# Mutating an antibody Fv against a Streptomyces SseB N-terminal domain protein

The binder covers a patch of helix, loops and strand on an SseB protein N-terminal domain-containing protein from Streptomyces. Leucine, valine and aromatic side chains lie there among aspartates and arginines. Nothing here is assayed: all structures and all effects on binding are a model's predictions.

Target: MSGGTAADGRVDHVRDEAAAMVGEFRRRLVLVPLHDGGLMSAELGGLRWIYAFTSQEALAAFARGRGVGGDWEFRTLYGARLLDEVIPSLDFWCGVALDVGSEGGELLPPVRGIVPERAAVEAAMGEPATGSAAVVPGEGAEA

Starting Fv: VH: QVQLVQSGAEVKKPGASVKVSCKASGYTFTRSNIHWVRQAPGQGLEWMGYIIPVLDVAKYNEKFKGKATMTSDTSASTAYMELSSLRSDDTAVYYCARRHKRERVRFYWGQGTTVTVSS VL: DIVMTQSPSTLSASVGDRVTITCKASQSISNRLAWYQQKPGKAPKLLISDASNLQSGVPSRFSGSGSGTEFTLTISSLQPDDFATYFCQQYYSPDWTFGQGTKLEIK

In silico complex, binder last:
């Protein structure tokens, strides 16, 4: 039930919507555009974000907003495969920028509950392995 | 133990093509990118790009677009790099390399494949 | 592109000397820097990762330090086996870049 203020109820709604969106994303096919052969991405807020789109219409809207001509290569895969297999295989920590430029656009950060532990930024900031102080990838070094 | 074993040395004439292989073992091939790096005689190391085996998708250093084609075969745990329209300045040692994405960063290098382009 | 600038390009030294090689990055790369040793005809051998993490089997006379934009490789007492070329590498970006190398020659 709503706890003391409207702001508290709104926070709970936002959290529930985020969890539901992740579940929906995992169950649907998405288009992952390529740029110069590699996965199209951008840097925002100190993290890297792989673009993904729920439809060709969403991708086309994004492309029009960029004014970039030419053929856009992409791969189609389930969101779960992008989160569980593709992202963990990359040499960098990244999240997913979903449907950028469309009304329903969202960010799926590389955190526990969204990506596997080995791909989560908390693991990059987690406890070092036993013995020598290991610096996890994606964390700033305390050299 | 992670190993990257490359195909043997090649001697080619200008205008030919060559395909270098890099067979991986000791880890799940689709869990890691494979990078290609070249070293011309007496020169430093030059990054050429990488392949994402889980998608068979490559990203290229701009300098090598149109020259290099990187692919992979997950059933053979093998990455490939093909060089087209060879010229004498493509003579180099070509390495495949892998970054281990864990709390302790390690790099594994193939032994190198010498490609010599001469008339 | 992240440019890696190594200095010196050539270094002459004697067995027993202490030597230092410097690598500068054109932007902060945190601690995402590796050092390699390479001898003629051989693949690069990883010495140090994450700026200071000595690899298994590498002699303790090798050490690395630095963070951000400036990094050093130090050999505390040169041995005959140490005459080689040394490279730094950034992997802060998946688009790797390498220093131009430092050739360490016997004096």
């Amino acid at each position: 039930m709503s706890g003391g203020t409207a702001a508290d109820g709104r926070v709970d709604h936002v959290r529930d919507e985020a969890a539901a969106m992740v579940g929906e994303f995992r169950r649907r096919l998405v288009l992952v555009p390529l740029h110069d052969g590699g996965l199209m991405s951008a840097e925002l807020g100190g993290l890297r974000w792989i673009y993904a789109f729920t439809s060709q219409e969403a991708l086309a809207a994004f492309a029009r907003g960029r004014g970039v001509g030419g053929d856009w290569e992409f791969r189609t895969l389930y969101g779960a495969r992008l989160l569980d297999e593709v992202i963990p295989s990359l040499d960098f920590w990244c999240g997913v920028a979903l449907d950028v430029g469309s009304e329903g656009g969202e960010l799926l950060p590389p955190v526990r509950g969204i990506v596997p532990e080995r791909a989560a930024v908390e693991a990059a900031m987690g406890e070092p392995a036993t013995g020598s102080a290991a610096v996890v990838p994606g964390e700033g070094a305390e050299a | 133990q992670v190993q990257l074993v490359q195909s043997g040395a090649e001697v080619k004439k200008p205008g030919a093509s060559v395909k270098v292989s890099c067979k991986a073992s000791g880890y799940t091939f689709t869990r890691s990118n494979i990078h290609w790096v070249r070293q011309a005689p007496g020169q430093g190391l030059e990054w050429m790009g990488y392949i994402i085996p889980v998608l068979d998708v490559a990203k290229y250093n701009e300098k090598f677009k149109g020259k290099a084609t990187m692919t992979s075969d997950t059933s053979a745990s093998t990455a490939y790099m093909e060089l087209s329209s060879l010229r004498s300045d493509d003579t180099a040692v070509y390495y495949c390399a892998r970054r281990h994405k864990r709390e302790r960063v390690r790099f594994y290098w193939g032994q190198g494949t010498t490609v010599t382009v001469s008339s | 592109d992240i440019v890696m600038t190594q200095s010196p390009s050539t270094l002459s030294a004697s067995v027993g000397d202490r030597v230092t090689i410097t690598c500068k990055a054109s932007q902060s790369i945190s601690n995402r820097l590796a050092w390699y040793q390479q001898k003629p005809g051989k693949a690069p051998k990883l010495l140090i990762s994450d700026a200071s993490n000595l690899q298994s089997g590498v002699p303790s006379r090798f050490s690395g330090s630095g963070s951000g934009t400036e990094f050093t490789l130090t050999i505390s007492s040169l041995q005959p086996d140490d005459f080689a070329t040394y490279f730094c590498q950034q992997y802060y970006s998946p688009d790797w870049t390498f220093g131009q190398g430092t050739k360490l020659e016997i004096k």

H: and L: mark the binder's heavy and light chains, each numbered sequentially. Residues without a prefix belong to the target. Each variant is made from the incumbent, the best design so far, and compared with it.

## Variant 1: H:arginine 31 to tryptophan, H:serine 32 to glutamate, H:arginine 102 to leucine

In CDR-H1, H:Arg31 sits near the similarly charged Arg118, and H:Ser32 grazes Ser89. In CDR-H3, H:Arg102 brushes Pro137.

Together the mutations give a predicted loss. H:Trp31 rests against Arg118, and H:Leu102 against Trp93, Arg118 and Ala123. However, the binder moves, and H:Lys101 gives up its packing with Leu90 and its hydrogen bond to the Phe92 backbone. That may outweigh the added hydrophobic contact.

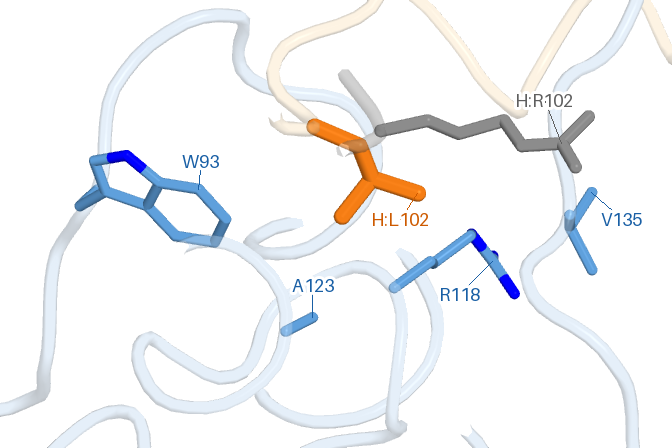
H:arginine 102 to leucine near Trp93, Arg118 and Ala123, with the old binder laid onto the new pose, the old side chain gray, the new orange and target residues blue. In every panel, a dashed line is a polar contact in that particular model; some don't hold up in repeat predictions, and the text doesn't count them.

## Variant 2: H:histidine 100 to aspartate

H:His100, in CDR-H3, has no lasting contact with the target. The calculation is essentially indifferent to the mutation, and the starting design stays. The aspartate finds no partner either, which probably explains why its charge matters little in this pose.

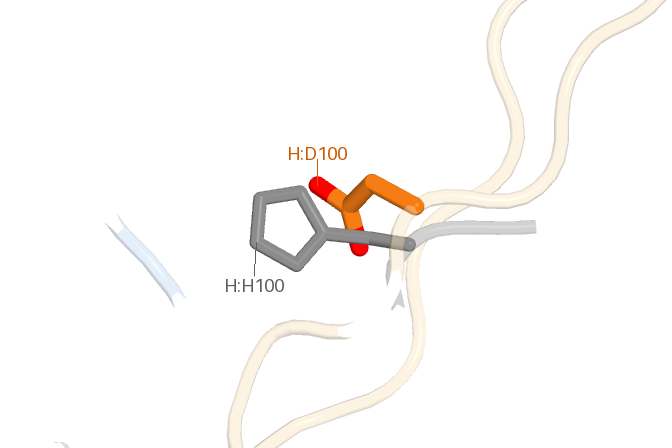
H:histidine 100 to aspartate, with no target residue close enough to draw.

## Variant 3: H:arginine 102 to glycine

This mutation removes a side chain that only skims Pro137. The predicted loss is large, and the model cannot place the binder reliably. So faint a contact does not explain this. Since the earlier variant with leucine here still docks, glycine may leave CDR-H3 too flexible.

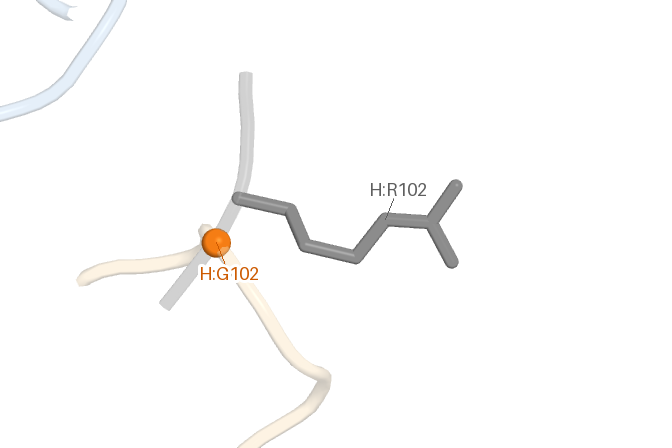
H:arginine 102 to glycine, laid onto the earlier pose, with no target residue within drawing range.

## Variant 4: H:valine 57 to glutamate

H:Val57, in CDR-H2, lies against Leu34 and the strand residue Arg75. By the model, the variant is far less likely to bind, and no dependable pose emerges. Glutamate could in principle pair with Arg75, but placing a charge beside Leu34 probably costs more than such pairing returns.

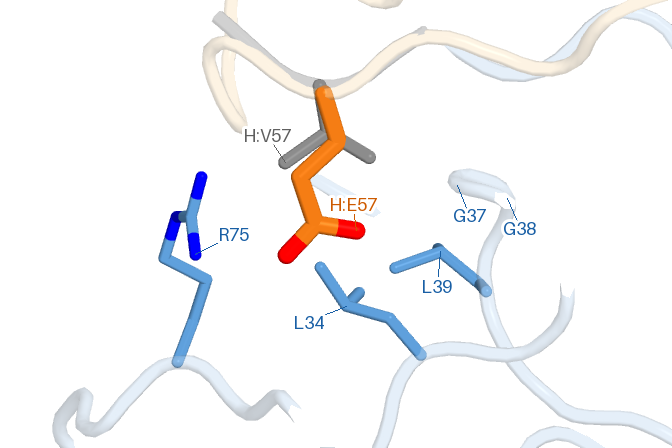
H:valine 57 to glutamate, laid onto the earlier pose near Leu34, Gly38 and Arg75.

## Variant 5: H:serine 32 to threonine, H:valine 54 to isoleucine, H:glutamate 103 to phenylalanine

H:Val54, in CDR-H2, meets a target helix, packing with Val86 and hydrogen bonding through its backbone to Arg81. H:Ser32 just reaches Ser89, as H:Glu103 in CDR-H3 does Val135.

The calculation strongly disfavors the set. In a shifted pose, H:Ile54 contacts Arg81, Glu85 and Val86 without the hydrogen bond, H:Phe103 meets Val136, and H:Thr32 grazes Ser89 and Glu142. H:Lys101 loses its hold on the Phe92 backbone and Trp93. Extra bulk may displace the binder, though no single mutation can be blamed.

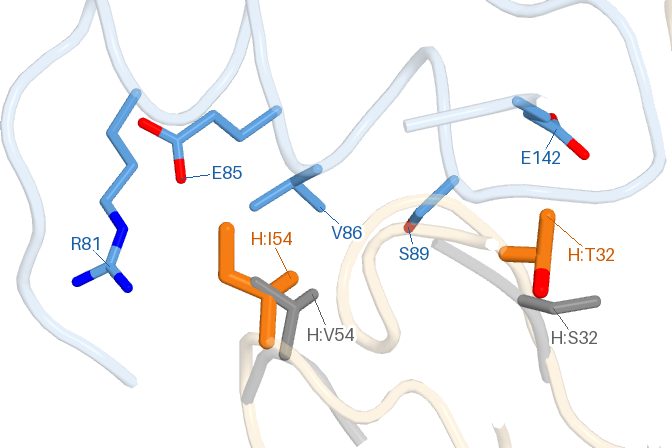
H:valine 54 to isoleucine and H:serine 32 to threonine, with Arg81, Glu85, Val86, Ser89 and Glu142.

## Variant 6: H:asparagine 33 to arginine

H:Asn33, in CDR-H1, lightly touches Ser89, Leu90 and Asp91. A large predicted loss follows, leaving the binder's placement uncertain. Although Asp91 offers an opposite charge, arginine is probably too long to fit so close to this loop.

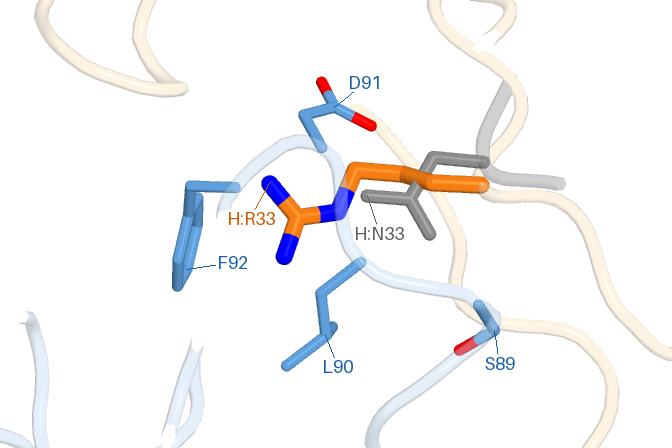
H:asparagine 33 to arginine beside Ser89, Leu90, Asp91 and Phe92.

## Variant 7: H:serine 32 to histidine, L:asparagine 53 to serine, L:tyrosine 91 to tryptophan

H:Ser32 makes glancing contact with Ser89. Neither L:Asn53 in CDR-L2 nor L:Tyr91 in CDR-L3 consistently reaches the target.

The result is a predicted gain, and this variant becomes the incumbent. H:His32 hydrogen bonds to Glu142, while the new light-chain residues still lack steady contacts. The pose adjusts: H:Val54 adds packing with Glu85, H:Arg102 bonds to the backbone of Ile87 and Pro88, and H:Lys101 releases Ile87 and Leu90. The histidine's longer reach is a plausible cause, but indirect help from the light chain cannot be excluded.

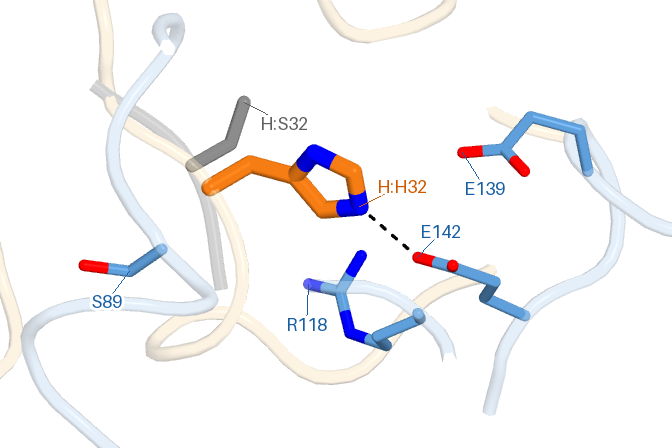
H:serine 32 to histidine with Ser89, Arg118, Glu139 and Glu142.

## Variant 8: L:tyrosine 92 to histidine

L:Tyr92, in CDR-L3, has no regular partner on the target. Predicted binding stays about level, so the incumbent is kept. The pose moves, but the histidine is likewise unengaged, which suggests a peripheral position.

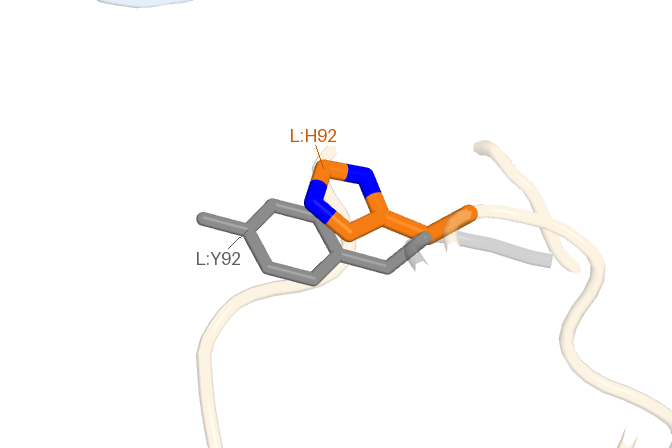
L:tyrosine 92 to histidine, with the old binder laid onto the new pose and no target residue near enough to show.

## Variant 9: H:histidine 100 to aspartate

In the present incumbent, H:His100 packs against Glu139. The calculation favors the mutation, and it is carried forward.

H:Asp100 has no stable contact itself, but the binder resettles. H:Lys101 regains its hydrogen bonds to the backbone of Ile87 and Leu90 and packs with Trp93, while H:Arg102 lets go of that stretch. Repulsion from Glu139 may steer the loop into this arrangement. The same mutation is neutral in variant 2, so its value appears to depend on the surrounding design.

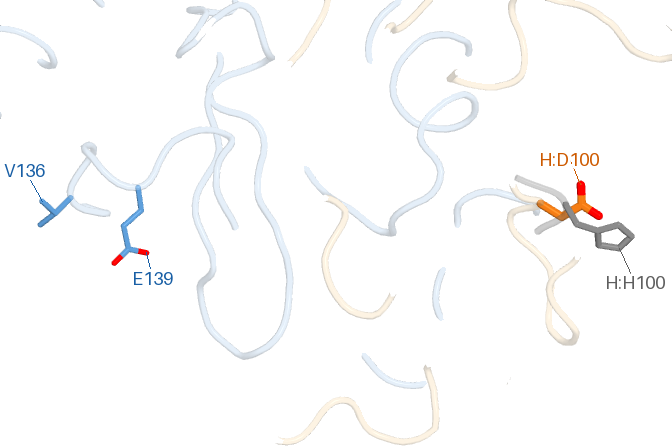
H:histidine 100 to aspartate with Val136 and Glu139.

## Variant 10: L:tyrosine 92 to histidine

With H:Asp100 in place, L:Tyr92 still has no persistent contact. This time the model rates the variant less likely to bind. L:His92 brushes Glu43, and H:Val57 picks up Leu34. These contacts do not explain the difference from variant 8.

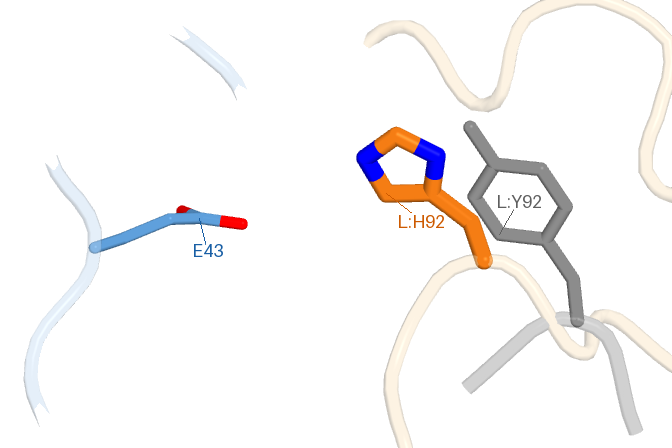
L:tyrosine 92 to histidine near Glu43.

## Variant 11: H:arginine 99 to proline

H:Arg99, in CDR-H3, lies along Asp91 and hydrogen bonds to its backbone. The mutation brings a predicted loss. Proline keeps the packing but cannot donate a hydrogen bond, and as the pose shifts, H:Lys101 loses its bond to Ile87. The missing donor and a constrained backbone may both contribute.

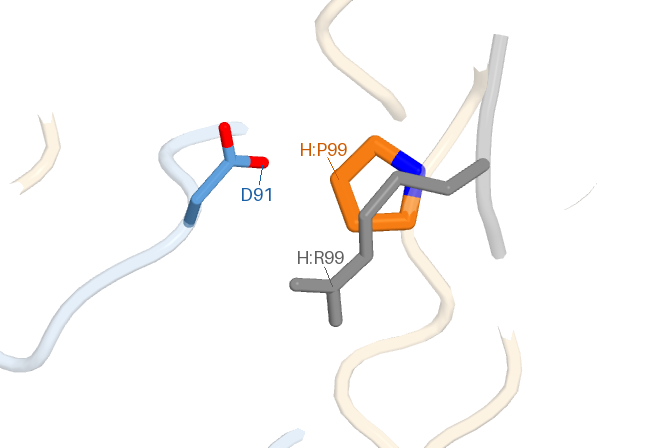
H:arginine 99 to proline beside Asp91.

## Variant 12: H:arginine 31 to asparagine, H:leucine 55 to glutamine, H:arginine 99 to serine

H:Arg31 now skims Pro88 and Ser89, H:Leu55 in CDR-H2 covers Val86, and H:Arg99 holds Asp91. The combination is heavily disfavored by the calculation, which finds no trustworthy pose. A polar residue against Val86 and a much shorter one at Asp91 may weaken separate parts of the interface, but their shares cannot be told apart.

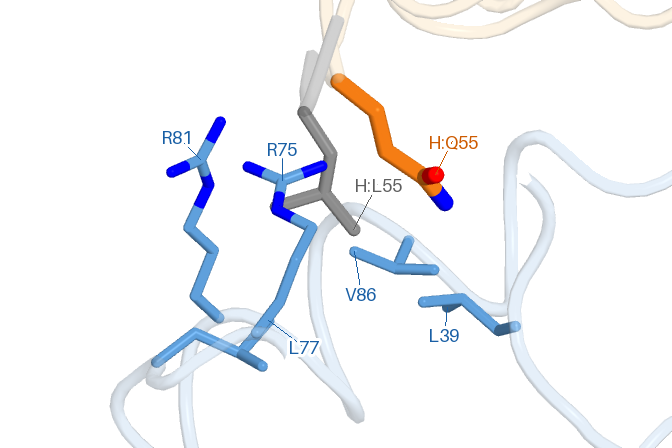
H:leucine 55 to glutamine among Leu39, Arg75, Leu77, Arg81 and Val86.

## Variant 13: H:histidine 35 to asparagine, H:valine 57 to histidine, H:alanine 58 to tyrosine

H:His35, in CDR-H1, hydrogen bonds to Asp91. In CDR-H2, H:Val57 sits against Gly38 and Arg75, and H:Ala58 pairs backbone to backbone with Gly38.

The model makes this variant much less likely to bind. H:His57 meets Leu34 and bonds to Arg75 and the Gly37 backbone, but H:Asn35 scarcely reaches Asp91 and H:Tyr58 disengages. The altered pose also breaks the salt bridge between framework H:Lys65 and Asp36. Larger rings may pry CDR-H2 from its close fit, while the shorter asparagine may loosen the grip on Asp91.

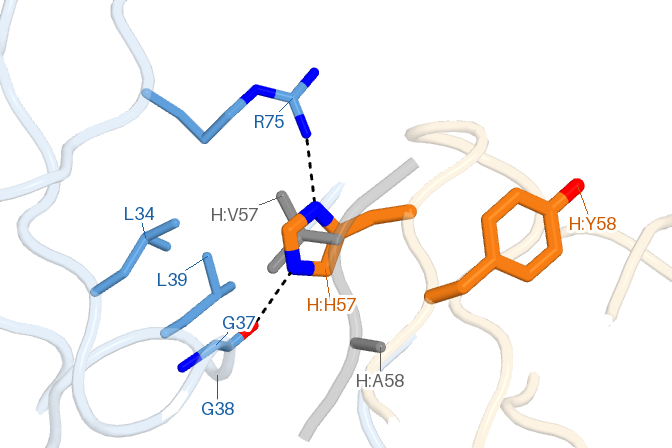
H:valine 57 to histidine and H:alanine 58 to tyrosine, with Leu34, Gly37, Gly38 and Arg75.

## Variant 14: H:threonine 30 to asparagine, H:lysine 59 to valine, L:aspartate 95 to arginine

H:Thr30 in CDR-H1 grazes Ser89, H:Lys59 in CDR-H2 rests on Gly38, and L:Asp95 in CDR-L3 has no steady partner.

The outcome is a large predicted loss. H:Val59 only brushes Gly37 and Gly38, H:Asn30 remains marginal, and L:Arg95 stays unengaged. The binder shifts, losing the H:Ala58 bond to Gly38 and the H:Lys101 packing with Trp93. The short, branched valine may disturb the neighboring backbone pairing, though it is not tested alone.

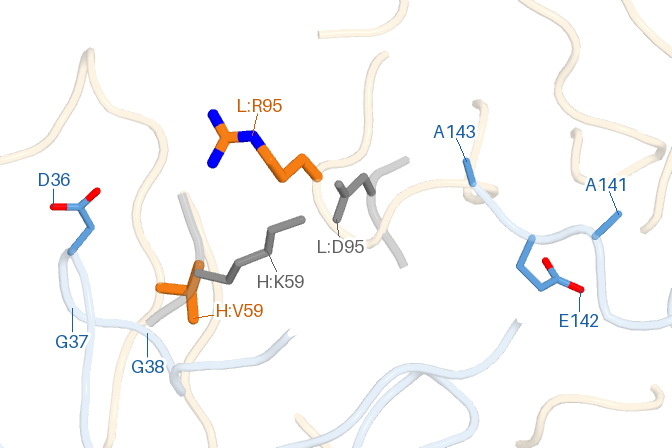
H:lysine 59 to valine and L:aspartate 95 to arginine, with Asp36, Gly37, Gly38 and Glu142.

## The final design and what the target wants

The best design is variant 9, carrying H:His32, H:Asp100, L:Ser53 and L:Trp91. It shows a large predicted gain over the start, with moderate confidence in the modelled interface.

Final Fv: VH: QVQLVQSGAEVKKPGASVKVSCKASGYTFTRHNIHWVRQAPGQGLEWMGYIIPVLDVAKYNEKFKGKATMTSDTSASTAYMELSSLRSDDTAVYYCARRDKRERVRFYWGQGTTVTVSS VL: DIVMTQSPSTLSASVGDRVTITCKASQSISNRLAWYQQKPGKAPKLLISDASSLQSGVPSRFSGSGSGTEFTLTISSLQPDDFATYFCQQWYSPDWTFGQGTKLEIK

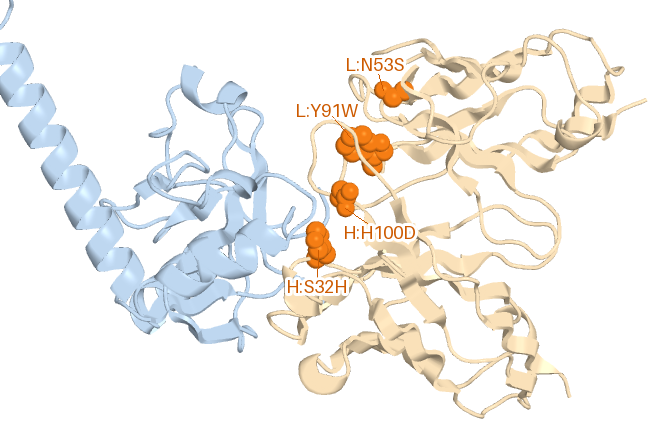
The final complex, with the target pale blue, the binder pale orange and side chains that differ from the start as orange spheres.

The predictions favor an interface carried by the heavy chain. Around Asp91, they favor hydrogen-bonding side chains: a compact H:Asn33, H:His35 and a long H:Arg99. H:Lys101 reaches the backbone of Ile87, Leu90 and Phe92 and lies against Trp93. It is never mutated, so its importance is inferred from contacts. H:Tyr50 and L:Pro94 supply rings against Phe92.

In CDR-H2, the predictions favor aliphatic residues: H:Ile52 on Leu39 and Leu90, H:Val54 and H:Leu55 on Val86, and H:Val57 by Gly38 and Arg75. Alongside, H:Ala58 and H:Tyr60 pair with the backbone of Gly38 and Asp36, supported by H:Lys59 and the H:Lys65 salt bridge.

The calculation disfavors arginine at H:33, glutamate at H:57, proline at H:99 and glycine at H:102, as well as combinations that add bulk while sacrificing backbone hydrogen bonds. The favored mutations lie outside the main contacts, and their predicted value can depend on the rest of the design.